User: The target is an acyl carrier protein from an unclassified Roseateles, possibly just one domain of it, and the binder is an antibody Fv.

Target: MSTTTTEISQTLKTCLSGLAQGGAEVDLVNEDTNLFDVGIDSMNMTELVLRIEERFGLMLMPEELSADLFTRYGRLVDFVQRKLTHE

Starting design: VH: QVQLQESGPGLVKPSETLSLTCTVSGYSISSGGNWGWIRQPPGKGLEWIGSIYNNWLPIYNPSLKTRVTISVDTSKNQFSLKLSSVTAADTAVYYCARVYNYYDSSSGYGSIAFDIWGQGTMVTVSS VL: QSALTQPPSASGSPGQSVTISCTGTSSDIGRYNSVSWYQQHPGKAPKLMIYEVSKRPSGVPDRFSGSKSGNTASLTVSGLQAEDEADYYCSSYVSISLHVFGGGTKLTVL

A model of the two together, with the target as the first chain:
């Protein structure tokens, strides 16, 4: 049932791949990274959210998707872990 | 009570941009919310165009996403639809609606519904 | 975009019950409880009648009921009345990018 935090983070990094503008390296993303600082914006956030749903097999509810969720990468990892264990 | 009203031109020329505004009354959208656009071609069914969630995150029907922009103007208590490069196939009644979550905390799931609708506005795409 | 399948028409006499089906897939209907139903009278906006498969908004009479079994959702209108004559649409929230509607069912009260 549970997927490890490391596995979740690795999959999230594949979701981020190709979305960051300005050449930021996905491999440099860490727990404290603000995704808005590495080129994620409202235009490519939609694609990120869709990739997360697809890769993890989740149904995301709009009330769960605040901008604050993306201001710290560790928070996003924890969110995905909660969704997977709640299932 | 919360009410929604569409406004905008009823006639748009092919290749131009369809632009509609939904005015929200009885609720301040600066408090947050989820807002959607749905259309219905004459004599046909309903098609979801897109929604804007939490006043910031737009999500669009994949079949339309390259042509659609949905945005919020909290100072005017409005949200809007722009649909670019229109053709006759875009002729329809356009509805704005409130997207409402019916969340079940015990299951961690809920349902999304369109619980409040505007009256609809007919937009014809013609030369 | 995938669509939910509804019969194009249904009919019943006053006082009878009519059931309208809405068939999808496990990802549309079967897995989650995200089906809603809308009533639309001619020239009017749709009105939410059922959400979360079987729940009624305030003000919708209890003669409207919803259910699902497998990949098919159903709307049942009991005690059929003349004002129930309308188009009925099912809808499902499949994912954040996929709100789907059925093709609609015209309900005639005979």
């Amino acid at each position: 049932m549970s997927t490890t935090t490391t596995e979740i983070s690795q999959t999230l990094k594949t979701c981020l791949s190709g979305l960051a503008q300005g050449g930021a390296e996905v491999d440099l993303v860490n727990e404290d990274t603000n995704l808005f600082d590495v080129g994620i914006d409202s235009m490519n956030m939609t694609e990120l959210v869709l990739r997360i749903e697809e890769r993890f097999g989740l149904m995301l509810m709009p009330e769960e998707l605040s901008a604050d969720l993306f201001t710290r990468y560790g928070r996003l990892v924890d969110f995905v872990q909660r969704k997977l264990t709640h299932e | 009570q919360v009410q929604l009203q569409e406004s905008g031109p009823g006639l748009v020329k092919p290749s131009e941009t369809l632009s509609l505004t939904c005015t929200v009354s009885g609720y301040s959208i600066s408090s947050g919310g989820n807002w959607g656009w749905i259309r219905q071609p004459p004599g046909k069914g309903l098609e979801w165009i897109g929604s804007i969630y939490n006043n910031w995150l737009p999500i669009y029907n994949p079949s339309l996403k390259t042509r659609v922009t949905i945005s919020v103007d909290t100072s005017k208590n409005q949200f809007s639809l722009k649909l670019s490069s229109v053709t006759a196939a875009d002729t329809a009644v356009y509805y704005c609606a409130r997207v409402y979550n019916y969340y079940d905390s015990s299951s961690g799931y809920g349902s999304i519904a369109f619980d409040i609708w505007g009256q609809g506005t007919m937009v014809t795409v013609s030369s | 975009q995938s669509a939910l399948t509804q019969p194009p028409s249904a009919s019943g006499s006053p006082g009878q019950s009519v059931t309208i089906s809405c068939t999808g897939t496990s990802s549309d209907i079967g897995r989650y409880n995200s089906v809603s139903w809308y009533q639309q009278h001619p020239g009017k906006a749709p009105k939410l009648m059922i959400y979360e498969v079987s729940k009624r908004p305030s003000g919708v009479p209890d003669r409207f009921s919803g259910s699902k079994s497998g990949n098919t959702a159903s709307l049942t209108v009991s005690g059929l009345q003349a004002e129930d004559e309308a188009d009925y649409y099912c809808s499902s929230y499949v994912s954040i990018s996929l709100h789907v509607f059925g093709g609609g069912t015209k309900l005639t009260v005979l």

Where does the antibody sit?

Expert: It covers a patch of helices and loops, including target M45 to E53 and M59 to F70. Antibody residues are marked HC (heavy chain) or LC (light chain) and numbered sequentially along each chain; all others are the target's. Every structure and binding effect here is computed, with outcomes reflecting how a structure predictor rates the interface.

User: What does LC Y93N+S95L do to the starting design?

Expert: It is predicted to be deleterious. In CDR-L3, LC Y93 rests against M59 and hydrogen-bonds to the L60 backbone, whereas the shorter asparagine makes no lasting contact. LC L95 gains packing with L50 and E53, apparently too little to compensate.

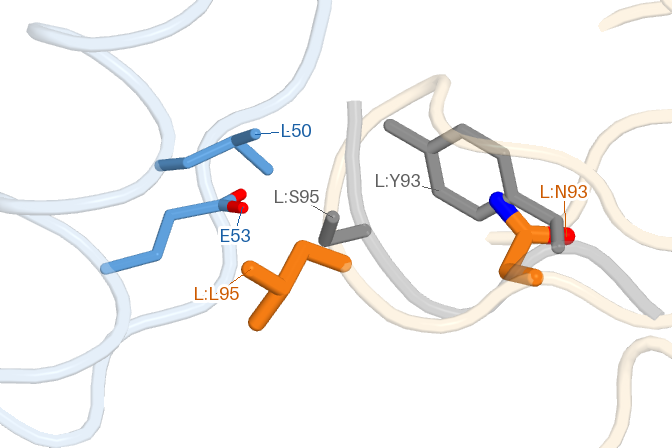
LC Y93N+S95L near L50 and E53, with old side chains gray, new ones orange and target residues blue. The close-ups each come from a single predicted structure, whose polar contacts are dashed; the description keeps to bonds found in a majority of the models.

User: And HC Y53L+L57I, in CDR-H2?

Expert: The modelled interface deteriorates. HC L53 still meets P62, and HC I57 still meets M45 and L65, though LC S97 loses L50. These contacts do little to explain the drop.

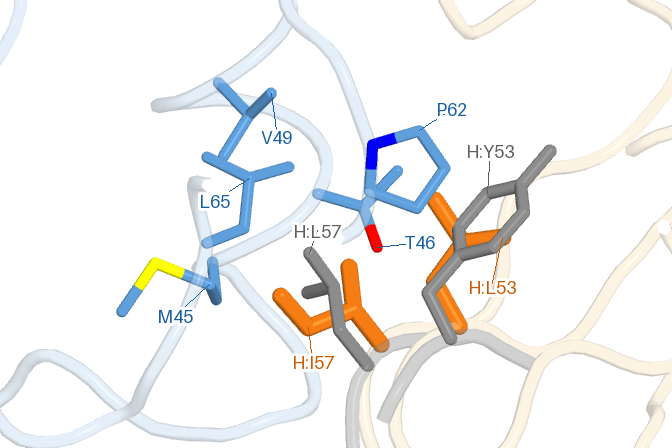
HC Y53L+L57I with M45, T46, V49, P62 and L65.

User: What about HC N54S + LC Y32W?

Expert: This variant is predicted to be neutral, so the start remains the working design. HC N54 hydrogen-bonds to the backbone of P62 and L65, which serine only grazes. LC W32 keeps the tyrosine's contact with M59, and HC L57 gains T46, so gains may be masking a loss.

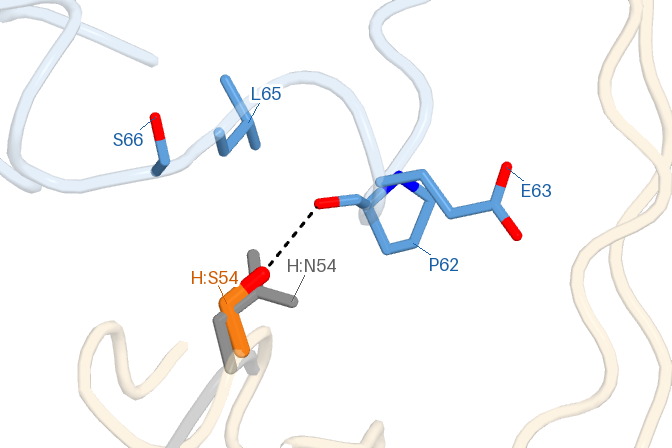
HC N54S with P62, E63, L65 and S66.

User: How does HC S107E + LC S97R fare?

Expert: It is predicted to bind more weakly. HC 107 only brushes H86 either way. LC R97 keeps the serine's contact with L50 and adds a salt bridge to E54, so the contacts leave the decline unexplained.

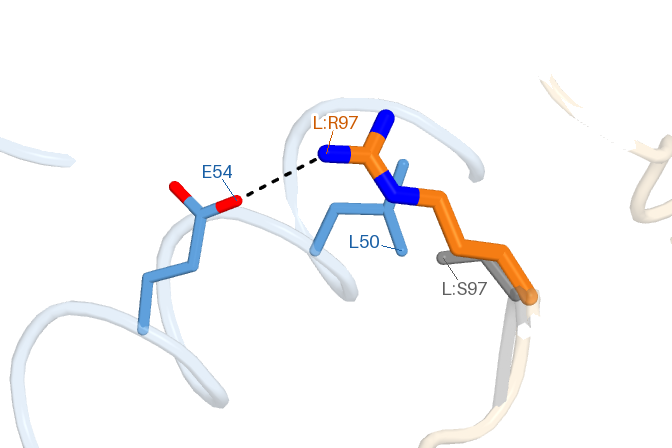
LC S97R beside L50 and E54.

User: What happens with HC I59R+Y109W?

Expert: The prediction is strongly deleterious, and the antibody can no longer be placed reliably. Originally HC I59 lies against T46 and HC Y109 against M59. Either the new charge or the larger ring could be responsible.

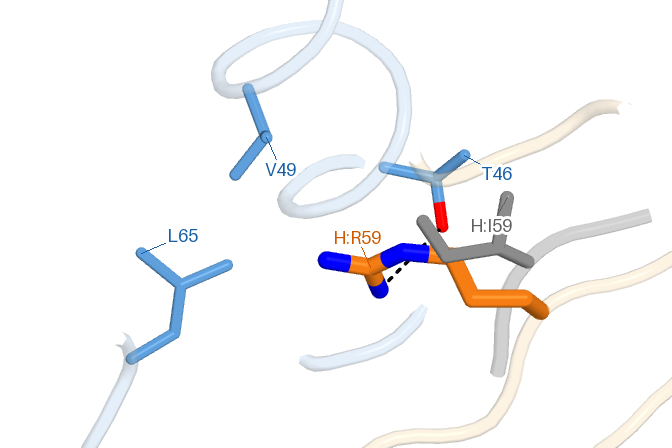
HC I59R with T46, V49 and L65.

User: And HC Y103F+G108D, in CDR-H3?

Expert: The modelled interface holds about level, and neither mutation is kept. HC F103 trades the tyrosine's contact with E63 for M61 and E64. HC D108 leans on H86, which glycine only skims.

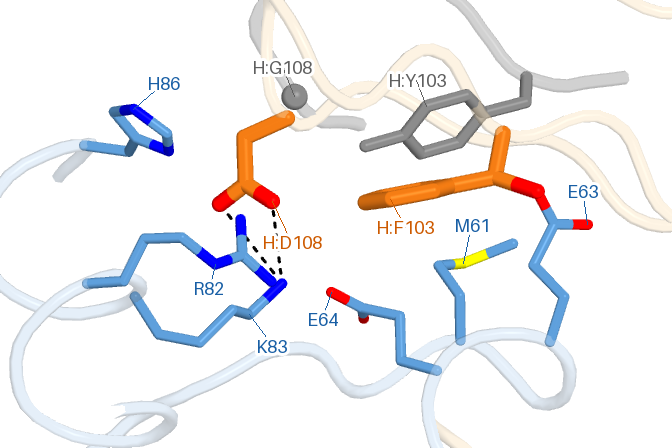
HC Y103F+G108D with M61, E63, E64, R82, K83 and H86.

User: What about HC S107E+G108S?

Expert: This pair is predicted to be neutral. HC E107 loses the serine's faint touch on H86, while HC S108 settles against that histidine. This edge seems tolerant, which hints that LC S97R is the costlier partner in the earlier HC S107E variant.

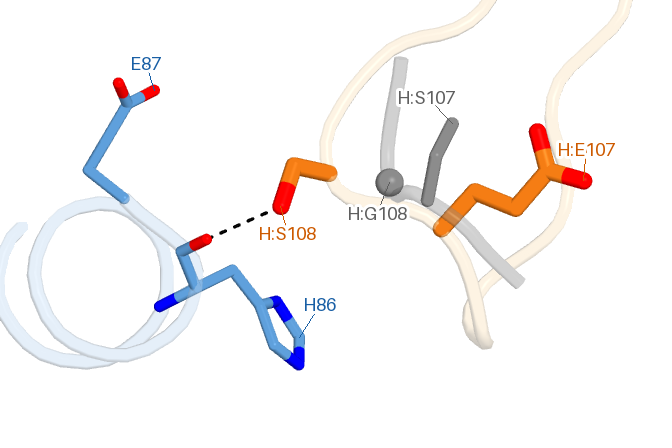
HC S107E+G108S beside H86 and E87.

User: What does HC Y109R + LC Y93E do?

Expert: Predicted binding is much weaker, with no trustworthy arrangement of the complex. Both tyrosines contact M59, and LC Y93 also bonds to the L60 backbone. Charged side chains are plausibly poor substitutes for rings around a nonpolar methionine.

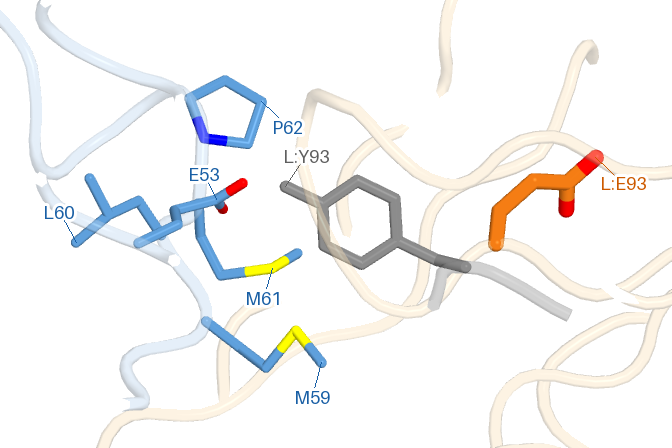
LC Y93E with E53, M59, L60, M61 and P62.

User: And HC N101S+Y103K?

Expert: The modelled interface improves, making this the working design. HC N101 and HC Y103 both lie against E63, the asparagine also hydrogen-bonding to it. Now HC S101 sits against P62, and HC K103 lightly touches E63 and E64. HC L57 gains T46 and V49, while HC I112 loses M61 and LC S97 loses L50. A positive charge near the glutamates may help, but neither mutation is assessed alone.

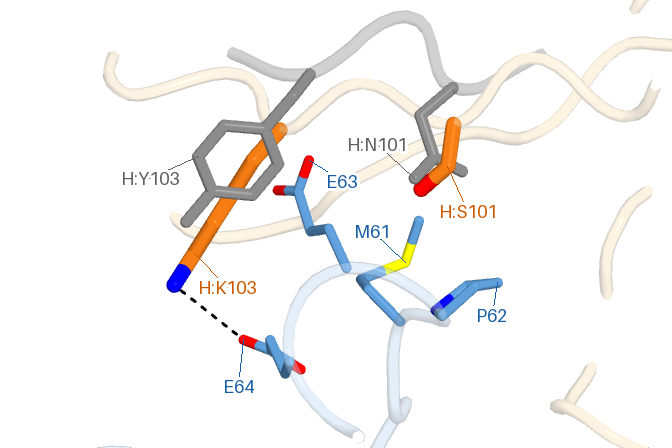
HC N101S+Y103K with M61, P62, E63 and E64.

User: What does adding HC Y102S+I112V do?

Expert: It is predicted to be beneficial, and the working design takes on both. HC 102 stays marginal to M61 and E63, but HC V112 contacts M61 as well as the isoleucine's partner, P62. HC K103 also reaches M61, and LC I96 exchanges V49 for L65. Smaller side chains may let CDR-H3 settle more snugly.

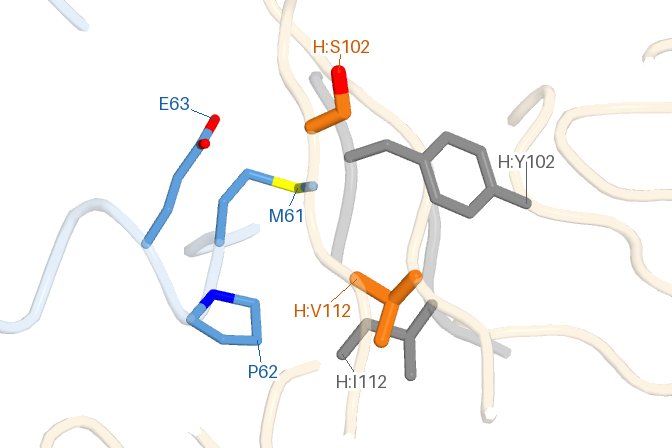
HC Y102S+I112V with M61, P62 and E63.

User: From there, what about HC Y109S + LC S97P?

Expert: The modelled interface deteriorates sharply. Serine at HC 109 hardly reaches M59, which the tyrosine covers. LC P97 meets V49 in place of the serine's faint contacts with L50 and E53, and HC V112 loses M61. The missing ring is a plausible cause, though proline may also distort CDR-L3.

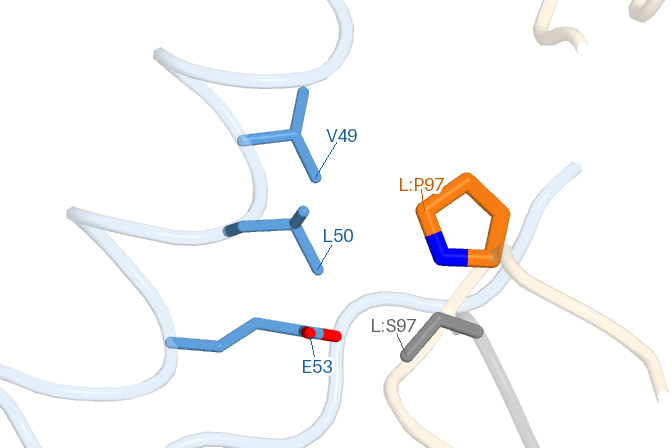
LC S97P with V49, L50 and E53.

User: And HC S101T + LC S97G?

Expert: Weaker binding is predicted. In the working design, HC S101 touches P62 and hydrogen-bonds to the E63 backbone. Threonine still meets both residues and adds M61, but HC K103 loses M61. LC 97 stays peripheral. The extra methyl may crowd CDR-H3, or glycine may loosen CDR-L3.

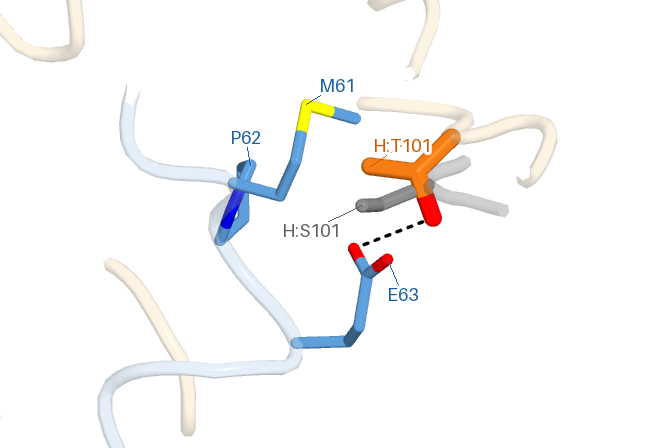
HC S101T with M61, P62 and E63.

User: How about HC L57F+V112D?

Expert: This variant is predicted to be highly deleterious and yields no dependable binding geometry. HC L57 nestles among T46, V49 and L65, where a ring might not fit. Aspartate at HC 112 would put a charge where valine meets nonpolar M61 and P62.

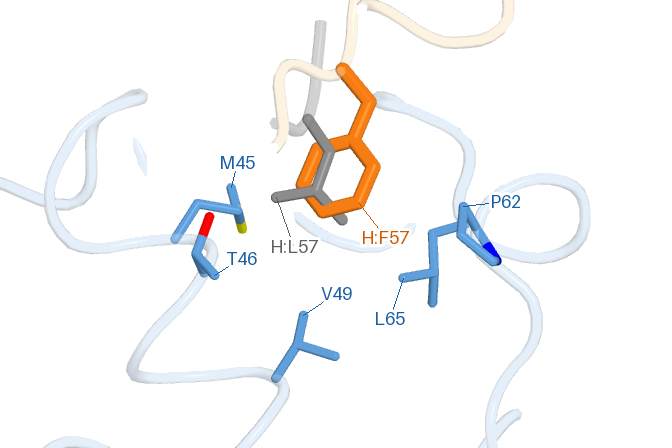
HC L57F with M45, T46, V49, P62 and L65.

User: What happens with LC Y93N+I96Y?

Expert: It is predicted to bind far more weakly, and the antibody shifts position. LC N93 again gives up M59 and the L60 backbone bond. LC I96 contacts E53 and L65 and bonds to E53 through its backbone, whereas tyrosine there meets M59 instead. Losing both CDR-L3 footholds may explain the shift.

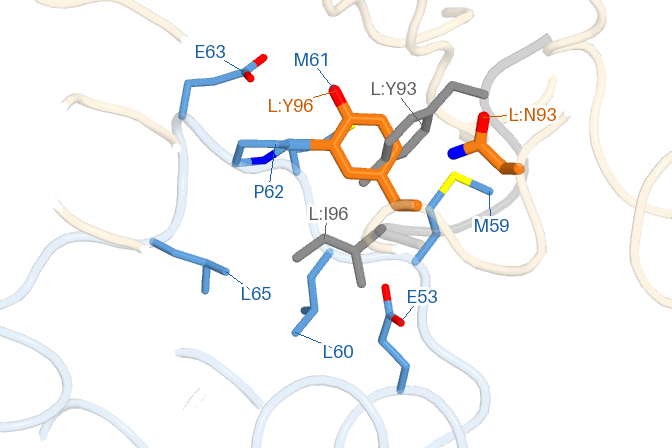
LC Y93N+I96Y with E53, M59, L60, M61, P62, E63 and L65.

User: And HC P58H+V112W?

Expert: The modelled interface deteriorates. HC P58 hydrogen-bonds through its backbone to T46, which histidine only grazes. HC W112 still covers M61 and P62, but HC K103 loses M61 and its salt bridge with E64, perhaps displaced by the bulky ring.

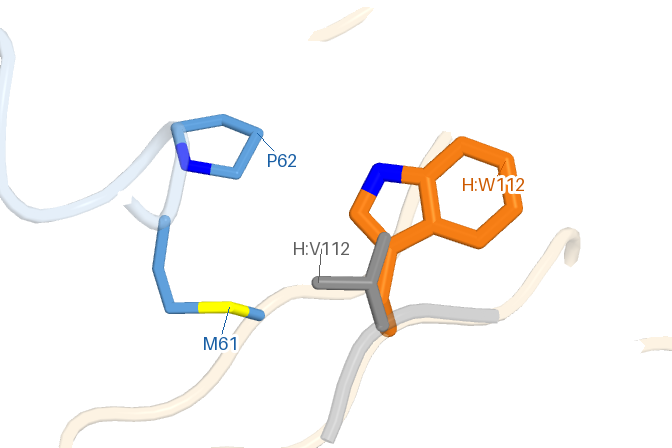
HC V112W beside M61 and P62.

User: Which design comes out best overall?

Expert: The one carrying HC N101S+Y102S+Y103K+I112V. Its modelled interface is far better than the start's, though predicted with only moderate confidence.

Final design: VH: QVQLQESGPGLVKPSETLSLTCTVSGYSISSGGNWGWIRQPPGKGLEWIGSIYNNWLPIYNPSLKTRVTISVDTSKNQFSLKLSSVTAADTAVYYCARVYSSKDSSSGYGSVAFDIWGQGTMVTVSS VL: QSALTQPPSASGSPGQSVTISCTGTSSDIGRYNSVSWYQQHPGKAPKLMIYEVSKRPSGVPDRFSGSKSGNTASLTVSGLQAEDEADYYCSSYVSISLHVFGGGTKLTVL

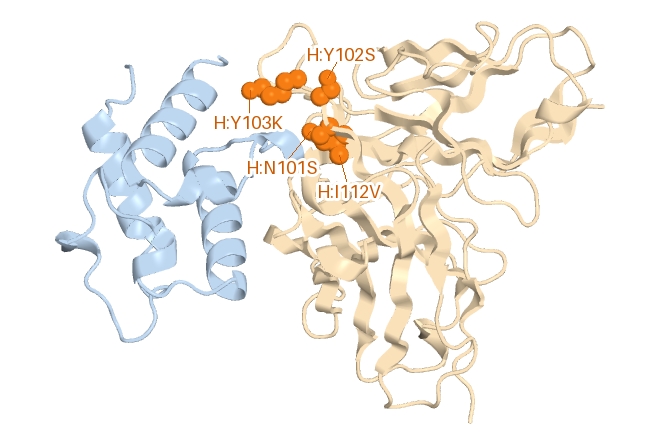
The whole final complex, with the target pale blue, the binder pale orange and side chains that differ from the start as orange spheres.

User: So what does this target want from a binder?

Expert: The predictions favor nonpolar cover combined with backbone hydrogen bonds, though paired mutations leave individual roles uncertain. Around M59, they favor keeping the tyrosines at HC 109 and LC 93, the latter bonding to L60. HC W56 covers F36, M45, A67 and F70 and is never varied. HC L57 and LC I96 supply medium aliphatic side chains near L65, while HC Y53 meets P62 and HC P58 bonds to T46.

Along M61 to E64, the favored combination is small residues at HC 101 and 102, valine at HC 112, and lysine at HC 103 pairing with E64. HC 107 and 108 appear tolerant. The predictions argue against charges facing M59, M61 or P62, against bulky rings at HC 57, HC 112 or LC 96, and against assuming that an added salt bridge means a better interface.